# Shaping a minibinder against the hydroxylase IL0759

The binder covers a surface of IL0759, a PKHD-type hydroxylase from Idiomarina loihiensis, that includes the N-terminal strand, a strand bearing arginine and tryptophan, and helices with both nonpolar and acidic side chains.

Target sequence: MILQISNAVDTDTVKSIVAGLDAGQFSDGKKTAGWAAKDVKNNQQLSGKKSEAATQVLLDRLQQNALVQSVMRPKQVARVTINRYQQGEYYGTHMDDSLMNGVRTDISFTLGLSPLSDFEGGELVIEDASGERSWRLGQGDILMYPSHYLHRVNPVTKGSRLAMIGWVQSLVKQPNYRELLFDIEQSLKAEFDANGKSENFDRLTKVFHNLLREWSDV

Starting binder, 64 residues: DDDLRLQAKAAEVIKENGFDRLVLEFLRSRKTGKPFLRATYFKDGKMKHIDFAMENGEVVAKVV

Structure prediction before any mutation:
Amino acid sequence: MILQISNAVDTDTVKSIVAGLDAGQFSDGKKTAGWAAKDVKNNQQLSGKKSEAATQVLLDRLQQNALVQSVMRPKQVARVTINRYQQGEYYGTHMDDSLMNGVRTDISFTLGLSPLSDFEGGELVIEDASGERSWRLGQGDILMYPSHYLHRVNPVTKGSRLAMIGWVQSLVKQPNYRELLFDIEQSLKAEFDANGKSENFDRLTKVFHNLLREWSDV
Amino acid sequence: DDDLRLQAKAAEVIKENGFDRLVLEFLRSRKTGKPFLRATYFKDGKMKHIDFAMENGEVVAKVV
Repeated sequence: MILQISNAVDTDTVKSIVAGLDAGQFSDGKKTAGWAAKDVKNNQQLSGKKSEAATQVLLDRLQQNALVQSVMRPKQVARVTINRYQQGEYYGTHMDDSLMNGVRTDISFTLGLSPLSDFEGGELVIEDASGERSWRLGQGDILMYPSHYLHRVNPVTKGSRLAMIGWVQSLVKQPNYRELLFDIEQSLKAEFDANGKSENFDRLTKVFHNLLREWSDV
Repeated sequence: DDDLRLQAKAAEVIKENGFDRLVLEFLRSRKTGKPFLRATYFKDGKMKHIDFAMENGEVVAKVV
């Protein structure tokens, strides 16, 4: 299950955060690459106290987003960083590390921090057995996907692409179970909207919560 | 890139209608086997869908 949420963080908050970033604190992104990814990683990453404060504000906003929480069902954040791709920069096809700081990476996310008008190229491409899909994320938009996919960022051909990248351990380890829980939850909300607290709503809610209890690993 | 054209049309429709915090998902058409983009939103307390697909080289939007 690969889901995009538009305006997952409001654009005014994202603009304020981006305006507070120090451009001189970006450094070579290879410093955080796994041993096999270093040869194909050509970007920059932000470090320092302003980066930590910025990522914390953005994470707090994502925690307040009910749709984001329903997709990821987060237990903890394994890692978060702000990345920048300038003209000619890219990240070739790779697999992310399975563990970060001892935390299993179940879900990867990308939160767009720059408007689409600020850059050309820089598509996030996710590969599977059936082919590939491509995304360009605008300011405040999030893409969430299982960390088990090969993926890349195509070269930025003009301007600058800024994003917050993160990895999450979910309460629900199995990607198919996360999809079932999301679909059941959307279905019980649709039943409530159509018929209120009906007998069907109560039955769907029973199924949802009993599966969530069974599949959550706290 | 067809994926980007579908996303651009979805963004246009979102802006025109003032929708906020939509879910967007690529799905596969059972009829054509081709990928399409589904936007999910709530209106008047009801879950609604708009499907964006490539038809004859153009993006077609359908309320479902």

The binder's first strand pairs with the backbone of target Q4 and S6, while its first helix lies against target R133 through R136. All structures and outcomes are computed rather than measured, with each effect judged by comparing predicted interfaces. Each step makes one or more swaps in the incumbent, the best binder so far.

## I14→M

What happens when methionine replaces isoleucine in the binder's first helix?

The design ranks far better and becomes the incumbent. I14 only grazes target S6, whereas M14 rests against it, perhaps because an unbranched chain reaches farther. Elsewhere, binder R21 gains contact with target L67 and binder R28 hydrogen-bonds to target S130, though other strand contacts are lost.

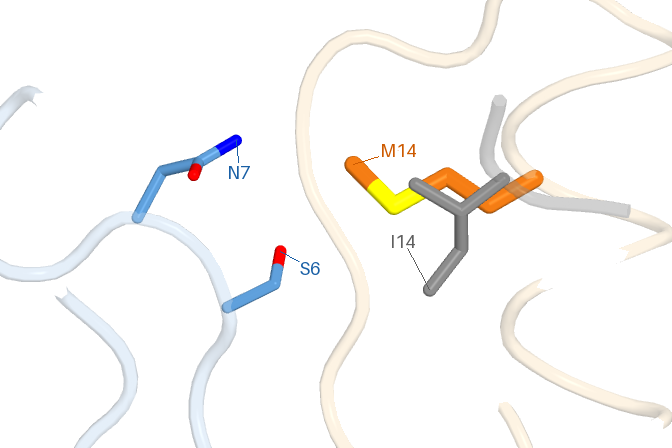
I14→M beside target S6 and N7, with the old side chain gray, the new one orange and target residues blue. Dashes in these pictures mark polar contacts in a single prediction; some don't hold up in repeat predictions, and the text doesn't count them.

## R21→P

How does proline fare in the binder's first strand?

It ranks worse, so R21 stays. Arginine lies against target I5 and L67, while proline touches S6 instead. Next door, binder L22 loses its hydrogen bonds to target S6, suggesting that proline's constrained backbone disturbs the strand pairing.

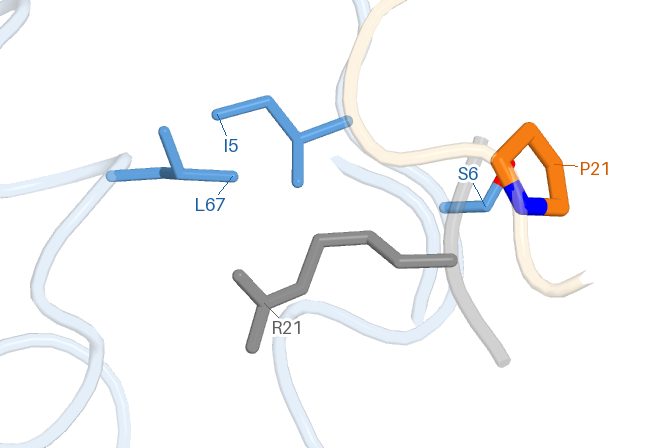
R21→P with target I5, S6 and L67.

## L22→A, P35→E and K62→E

What comes of trimming a leucine and adding two glutamates?

The modelled interface deteriorates, and the incumbent stands. A22 keeps leucine's backbone bonds to target S6, E35 turns proline's contact with target R133 into a salt bridge, and position 62 has no lasting contact either way. Binder M14, however, loses target S6. No single swap can be blamed, but a new salt bridge evidently guarantees nothing.

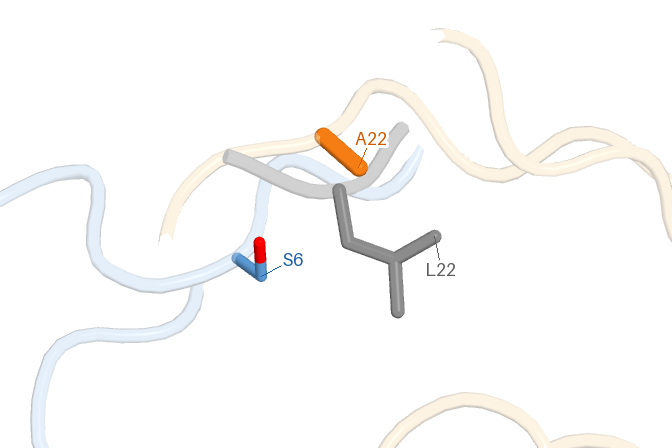
L22→A next to target S6.

## R21→L

Does leucine at position 21 change the ranking?

The ranking holds about level, and R21 remains. Leucine trades target I5 and L67 for S6, while binder V23 gains target L3 and I5 and binder M14 loses target S6. Unlike proline, leucine preserves the neighbouring backbone pairing, which may explain why it is tolerated.

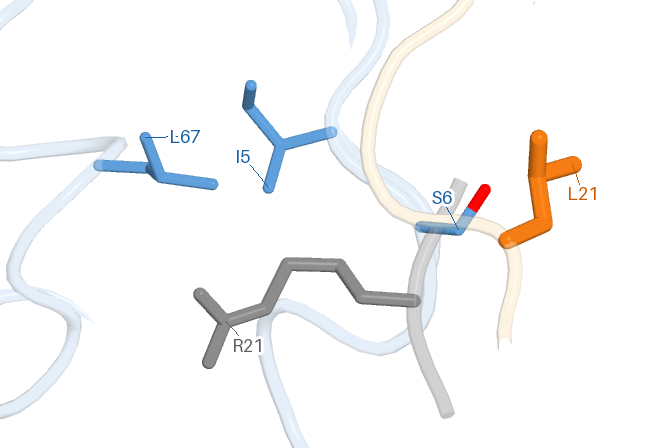
R21→L among target I5, S6 and L67.

## R21→Q, L22→A and E25→R

How does the first strand take three swaps, one a charge reversal?

The design ranks slightly higher, and all three are carried forward. E25 sat near target E179, a like charge; R25 forms salt bridges with target E179 and D183 and still touches L3. Q21 gives up target L67 but hydrogen-bonds to N65 and the N7 backbone, and A22 retains the backbone bonds to target S6. Charge matching plausibly helps, though its share is not isolated.

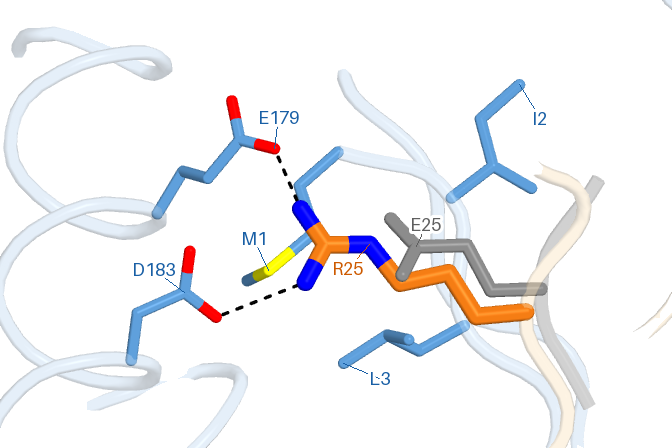
E25→R with target M1, I2, L3, E179 and D183.

## R25→K

Is lysine equivalent to arginine here?

The swap is predicted to weaken binding slightly, so R25 stays. Lysine keeps target L3 and the bridge to E179 but misses D183. Arginine's broad charged group probably spans this acidic patch more easily.

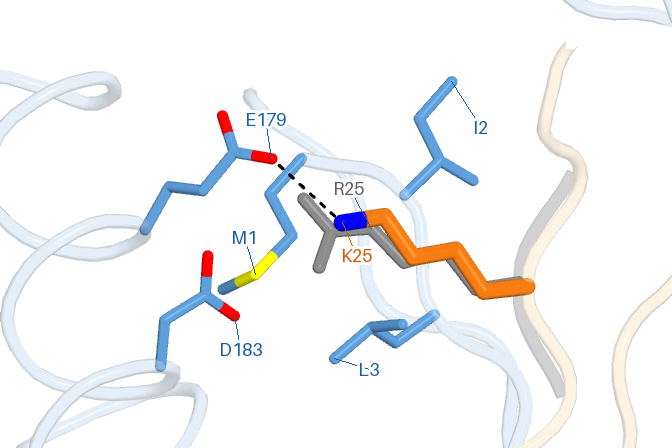
R25→K near target L3, E179 and D183.

## Q7→I

What follows when a helix glutamine becomes isoleucine?

The design ranks about the same, and Q7 is retained. Both side chains touch target W135, but only glutamine hydrogen-bonds to the backbone of target S134 and R136. New contacts elsewhere, including binder F42 with target L67, may offset the loss.

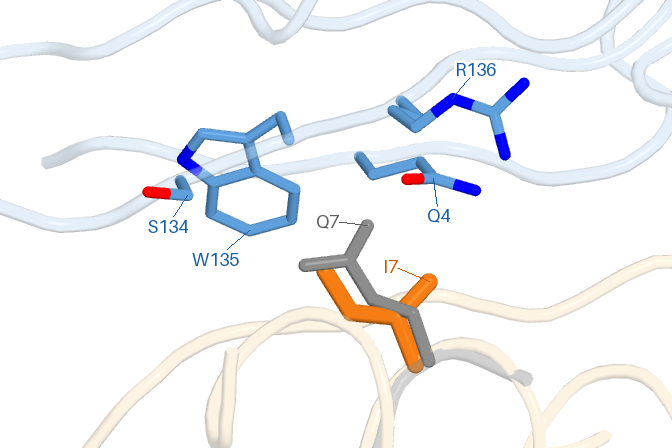
Q7→I with target Q4, S134, W135 and R136.

## M14→H

How does histidine compare with methionine at position 14?

The modelled interface improves slightly, and H14 joins the incumbent. Methionine touched target S6, while histidine lies against both S6 and N7. Its polar ring may suit this polar loop. Binder F42 also gains target L67, although binder Q21 and A22 each lose a hydrogen bond.

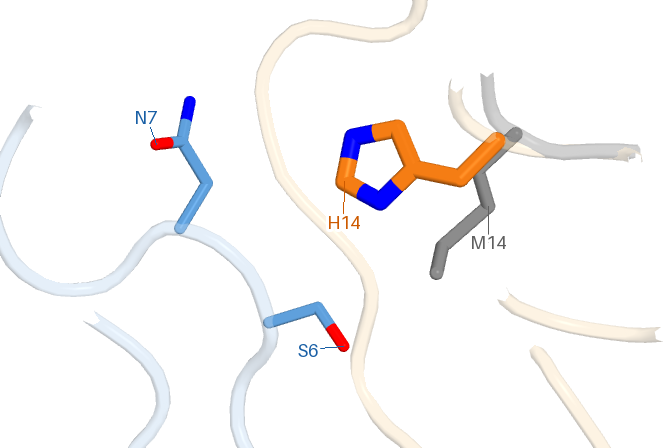
M14→H beside target S6 and N7.

## A11→G, Q21→N and N56→D

What is the joint effect of swaps in a helix, a strand and a loop?

This variant ranks lower and is set aside. Q21 touched target N7 and L67 and hydrogen-bonded to N65; the shorter N21 merely brushes that area. Binder positions 11 and 56 have no stable target contact before or after. Lost reach could be responsible, but so could glycine loosening the helix.

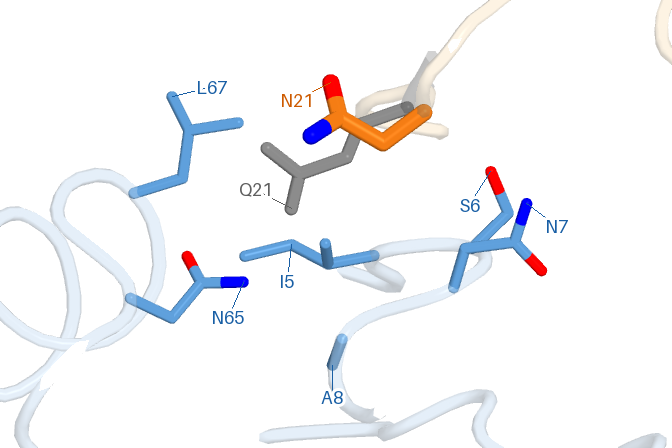
Q21→N with target S6, N7, N65 and L67.

## Q7→L, V23→L and R28→S

Where do two leucines and a serine leave the design?

Its rank is essentially unchanged, and the incumbent stays. L7 keeps target W135 without glutamine's hydrogen bonds, and L23 keeps target L3 and F182 but loses L67. S28 removes a positive charge near target R133, and binder K46 gains a salt bridge to target D193. Gains and losses may cancel.

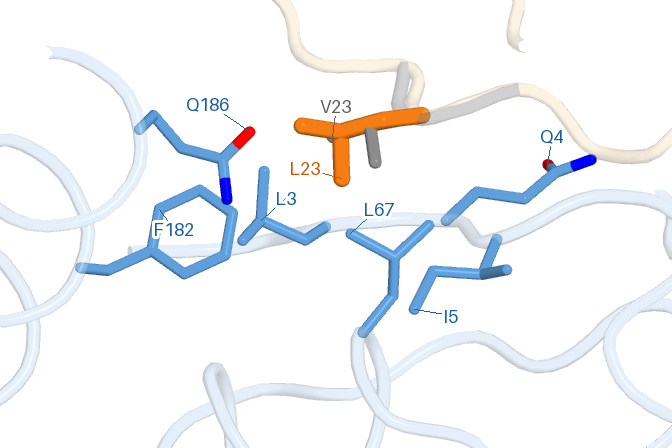
V23→L among target L3, L67 and F182.

## A22→H, V23→M and K46→N

What do larger residues at 22 and 23 do alongside asparagine at 46?

Predicted binding hardly shifts, and none is kept. H22 adds contact and hydrogen bonds with target S6, M23 exchanges target L67 for Q186, and N46 drops lysine's faint contact with target D193. Binder H14 loses target S6 and binder Q21 its bond to target N65, possibly balancing the additions.

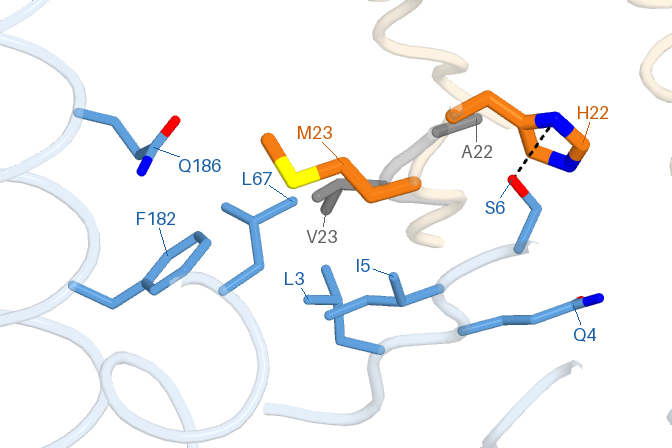
V23→M and A22→H with target L3, S6, L67, F182 and Q186.

## L4→S

What does serine do in place of leucine early in the helix?

By the model, the design is less likely to bind, so L4 stays. Leucine nestles against target E123, S134, W135 and R136, whereas serine only skims S134 and R136. Binder Q7 also loses its bond to target R136. This spot appears to need nonpolar bulk.

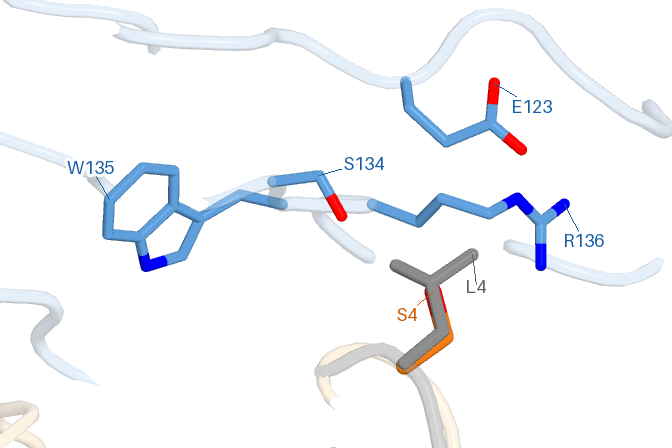
L4→S against target E123, S134, W135 and R136.

## A22→D, R25→F and M47→L

How does an aromatic ring at 25 fare together with aspartate at 22 and leucine at 47?

The design ranks far worse and is dropped. F25 touches target L3 and F182 but forfeits the bridge to D183, the one R25 makes in this incumbent. L47 loses methionine's contact with target A190, while D22 adds hydrogen bonds to target S6. Losing the charge pair is a plausible cause, but the three effects cannot be separated.

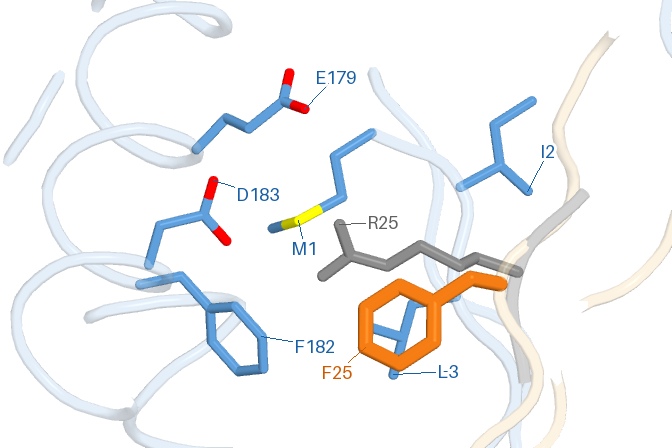
R25→F with target L3, E179, F182 and D183.

## A22→S

Does a hydroxyl at position 22 matter?

The modelled interface is about as good as before, and A22 remains. Serine keeps the backbone pairing with target S6 and adds hydrogen bonds to it. Such bonds may bring little because they replace bonds to water.

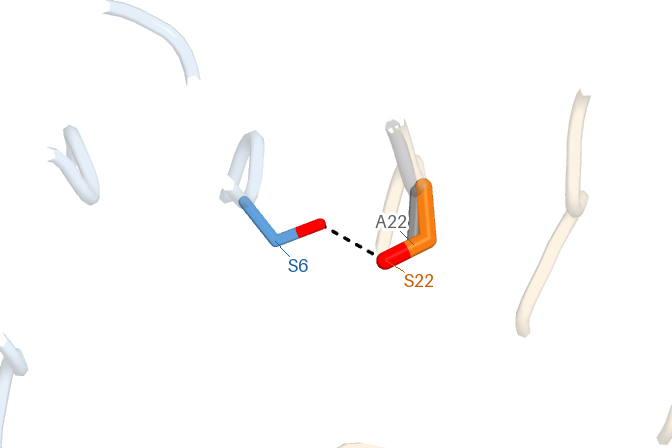
A22→S next to target S6.

## V23→I, R25→K and F42→Y

What do three conservative swaps add up to?

They rank slightly lower, leaving the incumbent in place. I23 keeps valine's contacts, and Y42 keeps target L67 while adding a hydrogen bond to Q186. K25 bridges to target E179 rather than D183. The result resembles that of lysine alone, making it the likeliest contributor.

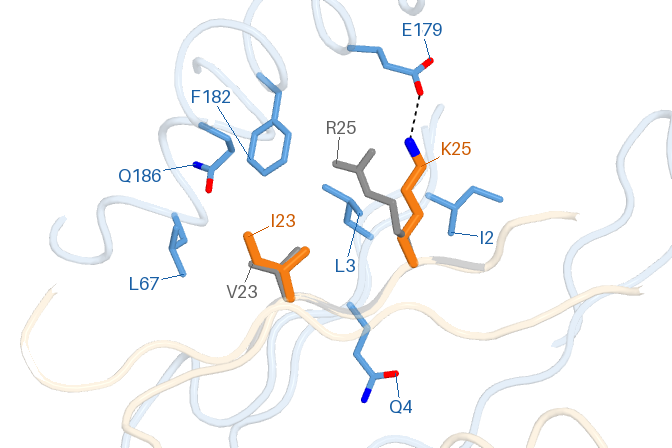
V23→I and R25→K with target L3, L67, E179 and F182.

## Q7→F

How does position 7 respond to phenylalanine?

Binding is predicted to weaken, and Q7 stays. The ring touches target Q4 and W135 but cannot make glutamine's hydrogen bonds. Isoleucine lacked those too without ranking lower, so the ring's bulk is a likelier cause. Consistent with a nudged helix, binder D3 no longer rests against target R133 and S134.

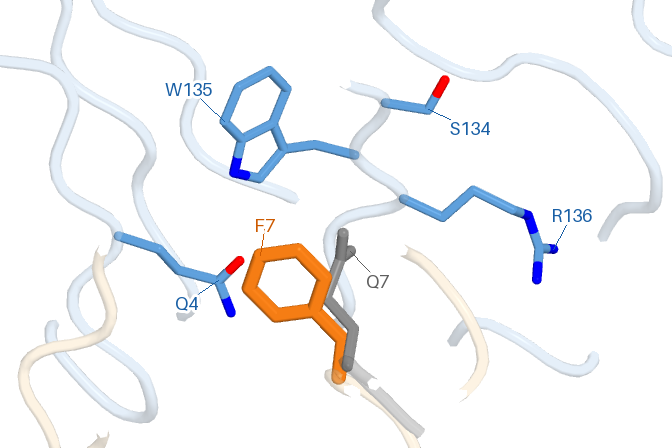
Q7→F with target Q4, S134, W135 and R136.

## F26→Y

What does adding a hydroxyl to this strand's aromatic ring do?

The ranking scarcely moves, so F26 is retained. Either ring lies against target R133 and W135, and the hydroxyl finds no hydrogen-bond partner on the target. The shared ring seems to supply the contact.

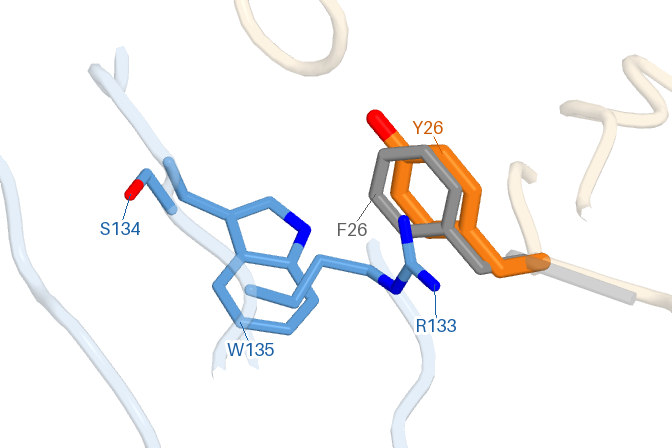
F26→Y beside target R133, S134 and W135.

## The resulting design

The best design overall carries I14→H, R21→Q, L22→A and E25→R. It ranks far better than the start, and its interface is predicted with confidence.

Final sequence: DDDLRLQAKAAEVHKENGFDQAVLRFLRSRKTGKPFLRATYFKDGKMKHIDFAMENGEVVAKVV

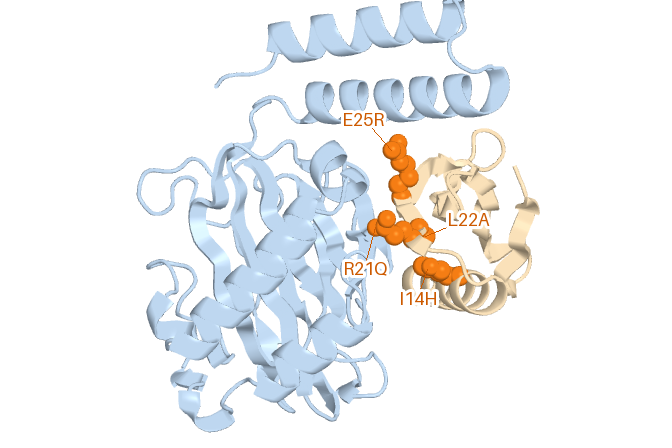
The whole final complex, with the target pale blue, the binder pale orange and side chains that differ from the start as orange spheres.

## What this target wants from a binder

The predictions favor a strand whose positions 22 and 24 pair with the backbone of target S6 and Q4. Alanine suffices at 22, and extra hydrogen bonds there bring no clear gain. Along that strand, they favor a nonpolar residue at 23 against target L3 and F182, arginine at 25 facing target E179 and D183, and an aromatic ring at 26 against target R133 and W135. Glutamine at 21 reaches target N7 and N65, though it was never tried alone.

In the binder's helix, the model prefers leucine to serine at 4. At 14, beside target S6 and N7, methionine ranks far above isoleucine and histidine slightly higher still. Position 7 accepts glutamine or a medium aliphatic chain against target W135.

The predictions argue against proline at 21, phenylalanine at 7 and, mildly, lysine at 25. Asparagine at 21 and phenylalanine at 25 are also suspect, although each appears only alongside other swaps.